The target was a RelE/ParE family toxin of a type II toxin-antitoxin system from Gordonibacter urolithinfaciens. Its site was a mostly helical surface, with hydrophobic residues bordered by glutamates.

Target sequence: MPKVIISEEFVEATAEVYSERVFNDLYRLVEMLEALPELGSTELPYAIKKRFGKDCRKIVIAPFDILYRYDKVEDTVYVAALIHQRRVH

Starting nanobody: QVQLQESGGGLVQAGGSLRLSCAASRSLSSNDIMNWYRQPPGMQRELVATITGERFALYADSVKGRFTISRDRARNTVYLQMNSLKPEDTGVYYCNAIVRRTGTSGRDSYWGQGTQVTVSS

Predicted starting complex, target first:
Amino acid sequence: MPKVIISEEFVEATAEVYSERVFNDLYRLVEMLEALPELGSTELPYAIKKRFGKDCRKIVIAPFDILYRYDKVEDTVYVAALIHQRRVH
Amino acid sequence: QVQLQESGGGLVQAGGSLRLSCAASRSLSSNDIMNWYRQPPGMQRELVATITGERFALYADSVKGRFTISRDRARNTVYLQMNSLKPEDTGVYYCNAIVRRTGTSGRDSYWGQGTQVTVSS
Repeated sequence: MPKVIISEEFVEATAEVYSERVFNDLYRLVEMLEALPELGSTELPYAIKKRFGKDCRKIVIAPFDILYRYDKVEDTVYVAALIHQRRVH
Repeated sequence: QVQLQESGGGLVQAGGSLRLSCAASRSLSSNDIMNWYRQPPGMQRELVATITGERFALYADSVKGRFTISRDRARNTVYLQMNSLKPEDTGVYYCNAIVRRTGTSGRDSYWGQGTQVTVSS
């Protein structure tokens, strides 16, 4: 099973998540990435790929996007960001 | 108002293990931030570990791979499992909670009294 590493940026962003349901969905997402690390979409804007790398993937847990990458050589998932889709809060 | 009570400190030989507990006086939300800090003798207090929810944890580089922070929200308790202890881990360990105020954007910081950890060589 791949190793999952969570960034400081991601953890800090969770402090602004008010919904316990979103937290539960995030727990489930991490478990899914341990099993299916290539689940997320690679259809991302150029600006996101420039910031997070061309191999960045996205999964949606509304109202958030979760950005991550999977390193096949190291068999490691790097969870990079939790981003509110539309609003700054 | 949140009161925090640490326990589990003590004297242990290098290579040993301790488990610290921090009991909160009431339930806290997943987005409240729980921290462990330590103050080595004659030094400034330093962050050891941070957790949000029950799983989203960060660690100081000096303790990665040796320490594990965890949170049991049902028991209102945060733990610090400390393995492979070294003399440089000696210090007073403090539990800290950063709690969002209901109805405002502000947060309040609460501290426990601390628990002594002494690692002998």

All structures and binding outcomes were predictions, unsupported by experimental measurement. Numbering ran sequentially along each chain, without an antibody scheme. Each variant was built on, and compared with, the best design so far, called the template. Substituted residues belonged to the binder, and their contact partners to the target.

## Variant 1

Thr52Gly, Leu58Trp and Arg100Lys were combined. Thr52 had hydrogen-bonded to Thr14, Leu58 had rested against Glu8 and Val11, and Arg100 had engaged Glu16 and Tyr18. Predicted binding was much weaker. No reliable pose emerged, leaving the responsible substitution unclear.

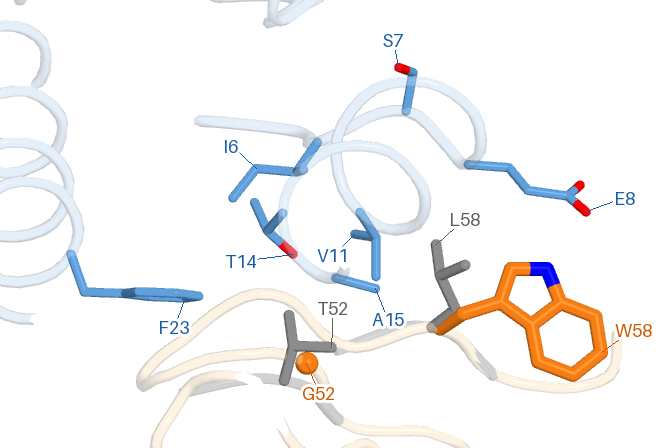
Leu58Trp and Thr52Gly overlaid on the template pose (old side chains gray, new orange), with target Glu8, Val11 and Thr14 in blue. Dashes in these pictures mark polar contacts in a single prediction; some don't hold up in repeat predictions, and the text doesn't count them.

## Variant 2

Ser29Leu, Ser30Gly and Ala57Val replaced two peripheral residues and Ser30, which had hydrogen-bonded to Glu20 and touched Phe23. The result was far weaker predicted binding. Placement became uncertain, possibly through loss of the Ser30 hydroxyl.

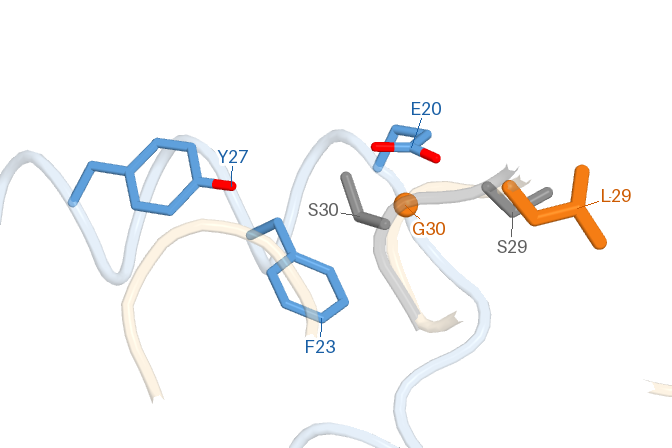
Ser30Gly and Ser29Leu overlaid near target Glu20 and Phe23.

## Variant 3

Ser30Ala altered the same Glu20 partner, while Leu58Glu replaced the leucine against Glu8 and Val11. Predicted binding weakened sharply. The pose was unresolved; a carboxylate beside target Glu8 may have been repelled.

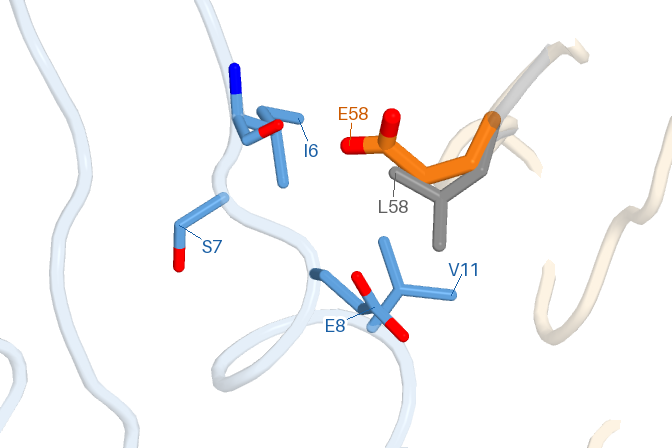
Leu58Glu overlaid near target Glu8 and Val11.

## Variant 4

Arg100Asn and Arg107Asn replaced the CDR3 arginines that had formed salt bridges with Glu16. Binding was predicted to be much weaker. No dependable complex formed, perhaps because short, neutral amides left that acid unpaired.

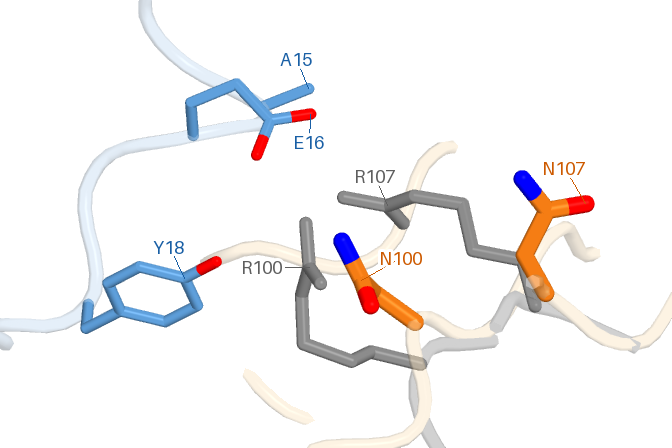
Arg100Asn and Arg107Asn overlaid near target Glu16 and Tyr18.

## Variant 5

Asn31Lys accompanied Gly53Leu. Asn31 had nestled among Ala15, Val17 and Phe23, hydrogen-bonding to the Val17 backbone; Gly53 had grazed Phe23 and Tyr27. Predicted binding became far weaker. The pose was uncertain, and either larger side chain could have crowded the interface.

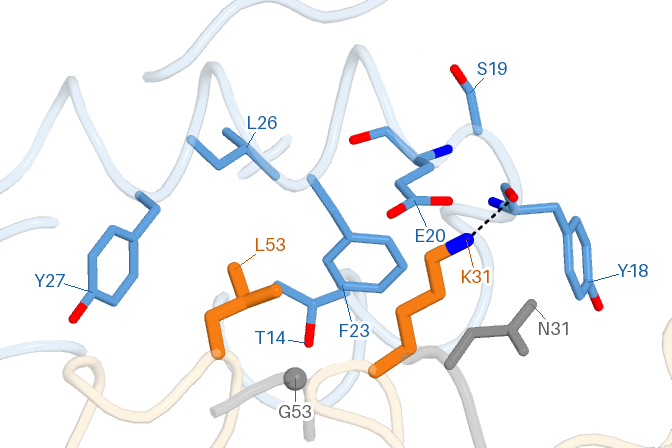
Asn31Lys and Gly53Leu with target Phe23 and Tyr27.

## Variant 6

Ser30Arg and Asn31Ser changed the CDR1 residues hydrogen-bonded to Glu20 and Val17. Much weaker predicted binding followed. No clear pose remained, suggesting that positive charge near target Glu20 could not make up for the original hydrogen bonds.

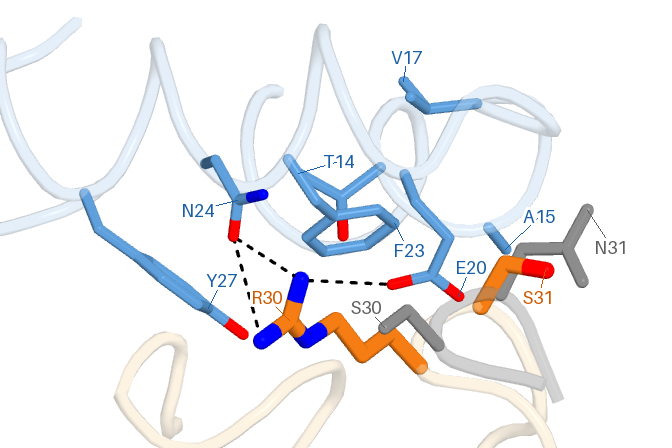
Asn31Ser and Ser30Arg with target Val17, Glu20 and Phe23.

## Variant 7

Thr50Ala joined Leu58Trp and Arg100Lys. Thr50 had lacked a consistent contact, Leu58 had touched Glu8 and Val11, and Arg100 had engaged Glu16 and Tyr18. Predicted binding was stronger, and this variant became the template.

Trp58 lay against Ser7 and Glu8, Lys100 against Tyr18, and Ala50 brushed Val11. Binder Asn31 gained a hydrogen bond to the Ala15 backbone, while Ser30 lost its backbone bond to Glu20. The broad indole may have improved packing. The substitutions shared with variant 1 made Thr52Gly the likely liability there.

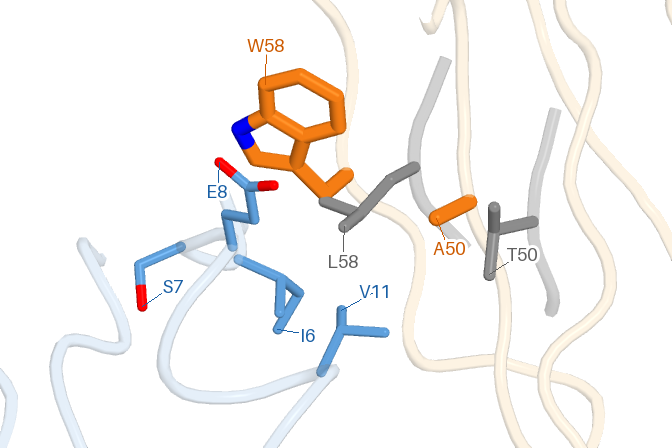
Leu58Trp and Thr50Ala with target Ser7, Glu8 and Val11.

## Variant 8

Ile51Leu was paired with Thr52Gly. Ile51 had grazed Val11, whereas Thr52 had hydrogen-bonded to Thr14 and touched Phe23. Predicted binding was far weaker. Placement was unreliable, again suggesting a need for threonine's hydroxyl or its restraint on the loop.

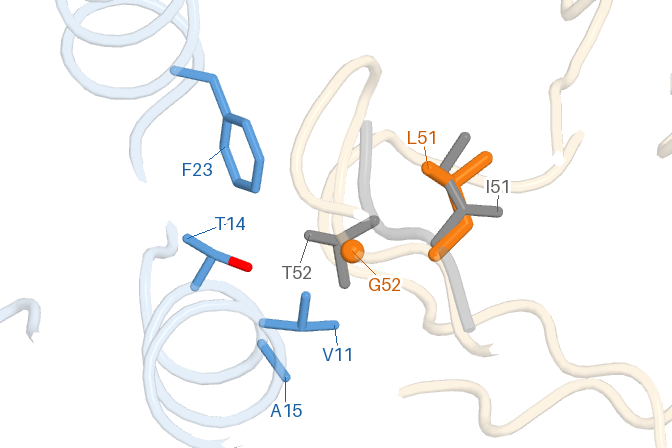
Thr52Gly and Ile51Leu overlaid near target Val11 and Thr14.

## Variant 9

Ser30Ala, Arg55Lys and Phe56His came together. Ser30 had bonded to Glu20, Arg55 had contacted Tyr27, Glu31 and Glu34, and Phe56 had sat among Phe10, Thr14, Phe23, Leu26 and Tyr27. The combination greatly weakened predicted binding. No pose was convincing; polar histidine plausibly suited the hydrophobic patch poorly.

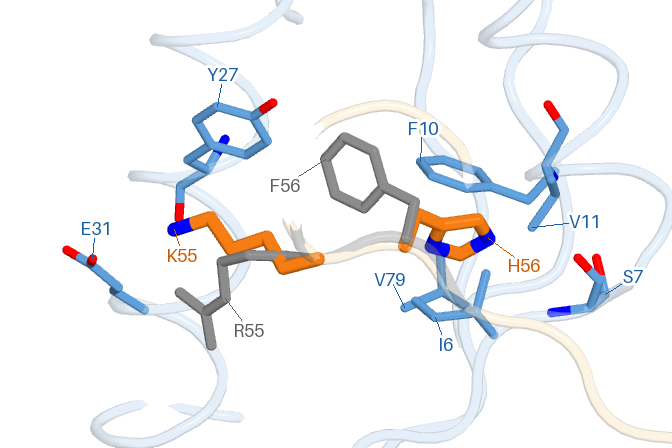
Phe56His and Arg55Lys overlaid near target Phe10, Tyr27 and Glu31.

## Variant 10

Ser30Asp and Arg107Ser replaced the serine beside Glu20 and Phe23 and the arginine holding Ala15 and Glu16. Predicted binding proved much weaker. The nanobody moved, with Asp30 making a backbone hydrogen bond to Arg28 and Ser107 touching Min1's position at the chain start, the target's Met1. Repulsion from target Glu20 may have contributed.

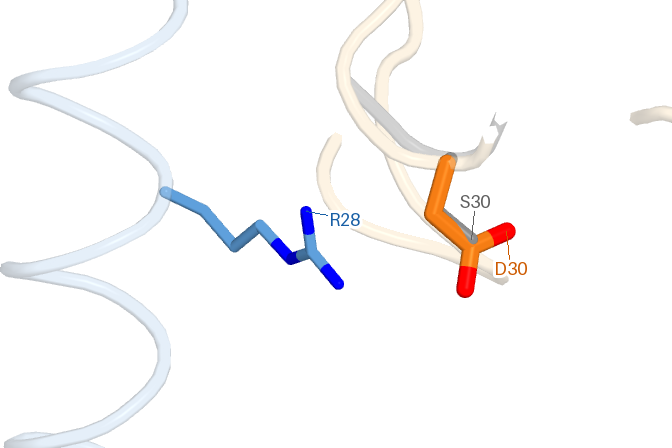
Ser30Asp near target Arg28, with the old binder overlaid on the new pose.

## Variant 11

Ser30Asp and Asn31His altered the hydrogen-bond partners of Glu20 and of the Ala15 and Val17 backbone. This pair gave far weaker predicted binding. The pose was unresolved, consistent with charge repulsion or an ill-fitting ring.

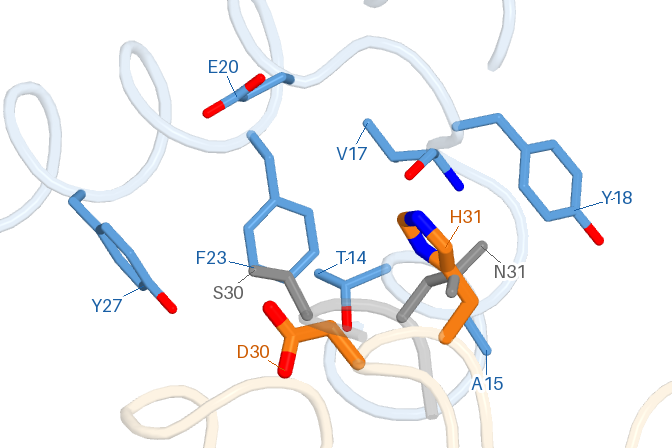
Asn31His and Ser30Asp with target Ala15, Val17 and Glu20.

## Variant 12

Ile51Leu and Ile98Lys replaced one isoleucine that had grazed Val11 and another without consistent contact. Predicted binding grew stronger, and both were carried forward. Neither gained contacts, but binder Thr52 now met Val11, Glu54 packed against Tyr27, and Arg55 reached Val30. Any benefit therefore appeared indirect.

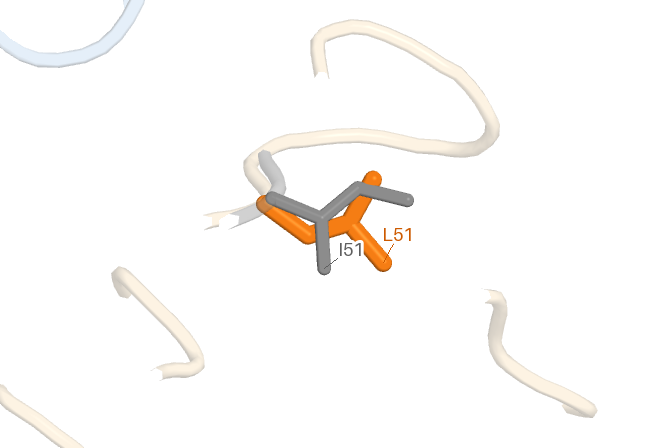
Ile51Leu, with no target residue close enough to draw.

## Variant 13

Asn31Leu replaced the amide bonded to Ala15 and Val17, and Trp58Tyr the indole against Ser7 and Glu8. Predicted binding was markedly weaker. No trustworthy pose emerged, possibly because leucine's side chain could not hydrogen-bond to the target backbone.

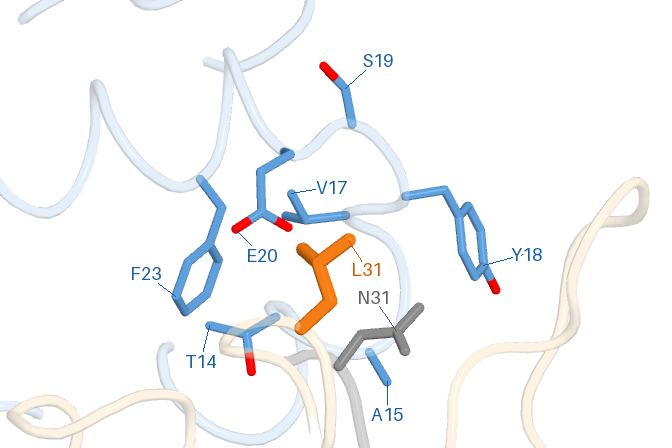
Asn31Leu with target Ala15, Val17 and Phe23.

## Variant 14

Asn31Asp and Arg107Trp changed two residues that had hydrogen-bonded to the Ala15 backbone. The prediction was for much weaker binding. Placement was uncertain; aspartate kept asparagine's shape without its hydrogen-bond donor, although tryptophan's bulk might also have interfered.

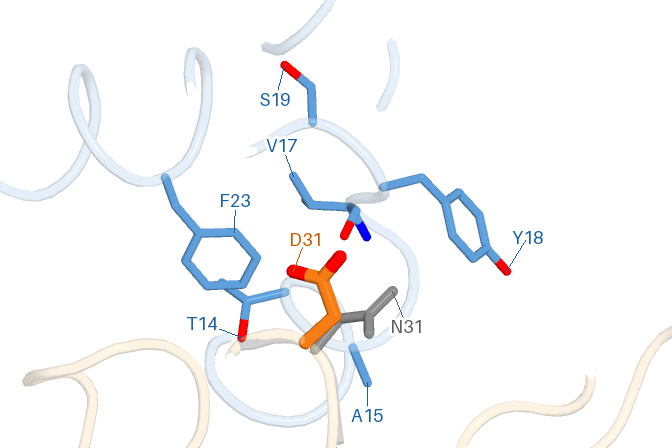
Asn31Asp overlaid near target Ala15 and Val17.

## Variant 15

Ser30Val was combined with Arg55Leu. Ser30 had contacted Glu20 and Phe23; Arg55 had lain against Tyr27 and Val30 and paired with Glu31 and Glu34. Predicted binding was weaker. The new valine still touched Phe23 and the leucine Tyr27, but their links to the glutamates disappeared, probably explaining the decline.

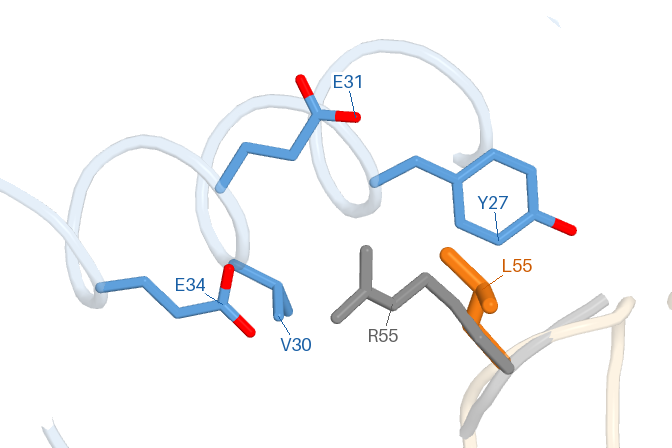
Arg55Leu with target Tyr27, Val30, Glu31 and Glu34.

## Variant 16

Phe56Leu replaced the ring among Phe10, Thr14, Phe23, Leu26 and Tyr27, while Arg107Leu replaced the arginine bonded to Ala15. Stronger predicted binding made this the template.

Leu56 contacted Ile6, Leu26 and Tyr27, and Leu107 rested on Ala15. Binder Ile33 shifted from Ala15 to Val11 and Glu12, and Thr52 added packing against Thr14, although Arg55 lost Val30 and Glu34. The leucines may have preserved hydrophobic contact while letting neighbors settle, but neither was tested alone.

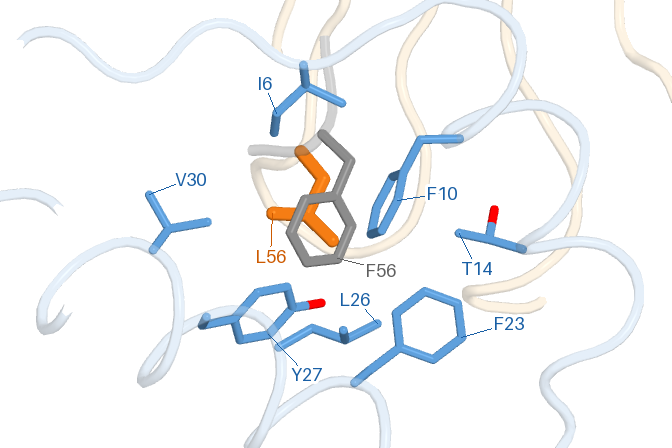
Phe56Leu with target Ile6, Leu26 and Tyr27.

## Variant 17

Thr52Met and Arg55Asn replaced the threonine against Val11 and Thr14 and the arginine engaging Tyr27 and Glu31. Predicted binding weakened greatly. The pose was unreliable, plausibly reflecting loss of both a hydrogen bond and a salt bridge.

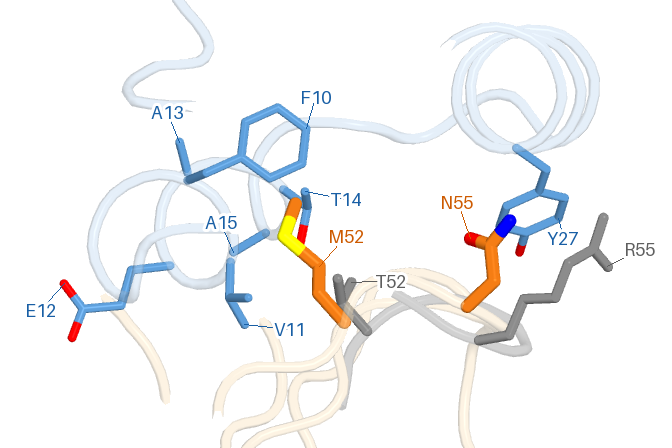
Thr52Met and Arg55Asn overlaid near target Val11, Thr14 and Tyr27.

## Variant 18

Asn31Gln lengthened the amide bonded to Ala15 and Val17, and Ser105Glu replaced a serine that had brushed Glu16. Far weaker binding was predicted. No clear pose emerged; the longer amide may have misaligned, or target Glu16 may have repelled the new acid.

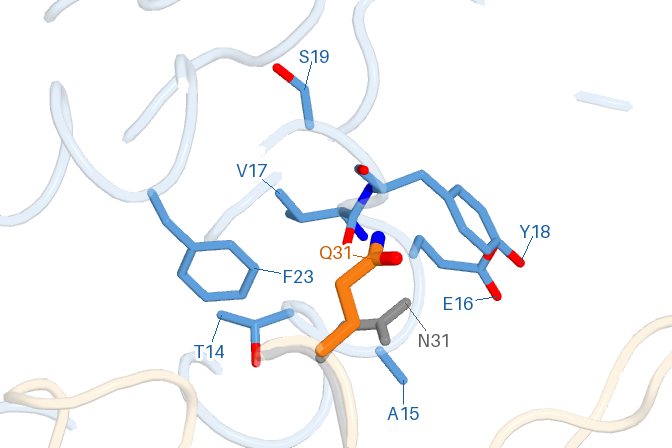
Asn31Gln overlaid near target Ala15, Glu16 and Val17.

## Final design and target preferences

Variant 16 was the best design, with much stronger predicted binding than the start. It carried Thr50Ala, Ile51Leu, Phe56Leu, Leu58Trp, Ile98Lys, Arg100Lys and Arg107Leu.

Final sequence: QVQLQESGGGLVQAGGSLRLSCAASRSLSSNDIMNWYRQPPGMQRELVAALTGERLAWYADSVKGRFTISRDRARNTVYLQMNSLKPEDTGVYYCNAKVKRTGTSGLDSYWGQGTQVTVSS

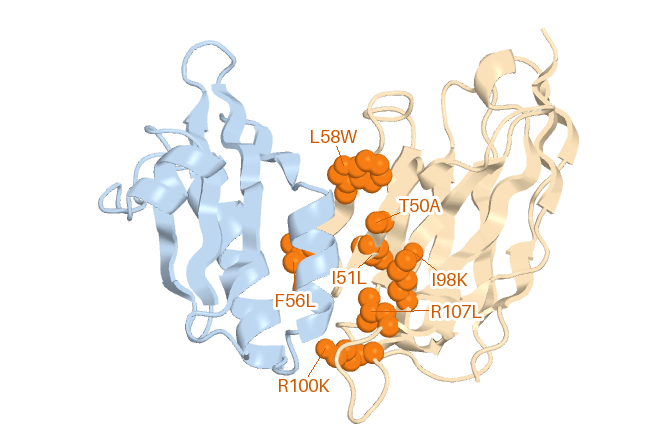
The final complex, with the target pale blue, the binder pale orange and substituted side chains as orange spheres.

The predictions favored small polar binder residues at the hydrogen-bonding positions: Ser30 for target Glu20, Asn31 for the Ala15 and Val17 backbone, and Thr52 for Thr14. They favored hydrophobic packing from Leu56 against Ile6, Leu26 and Tyr27, supported by binder Ile33, Trp58 and Leu107. Long, positive side chains suited the edges, where Arg55 and Lys100 paired with target Glu31 and Glu16 and each lay against a tyrosine.

Because substitutions always came in groups, individual roles remained inferences. The predictions nonetheless disfavored every variant that replaced binder Ser30, Asn31, Thr52 or Arg55, introduced an acid beside a target glutamate, put a polar residue at position 56, or removed the positive charge from both positions 100 and 107.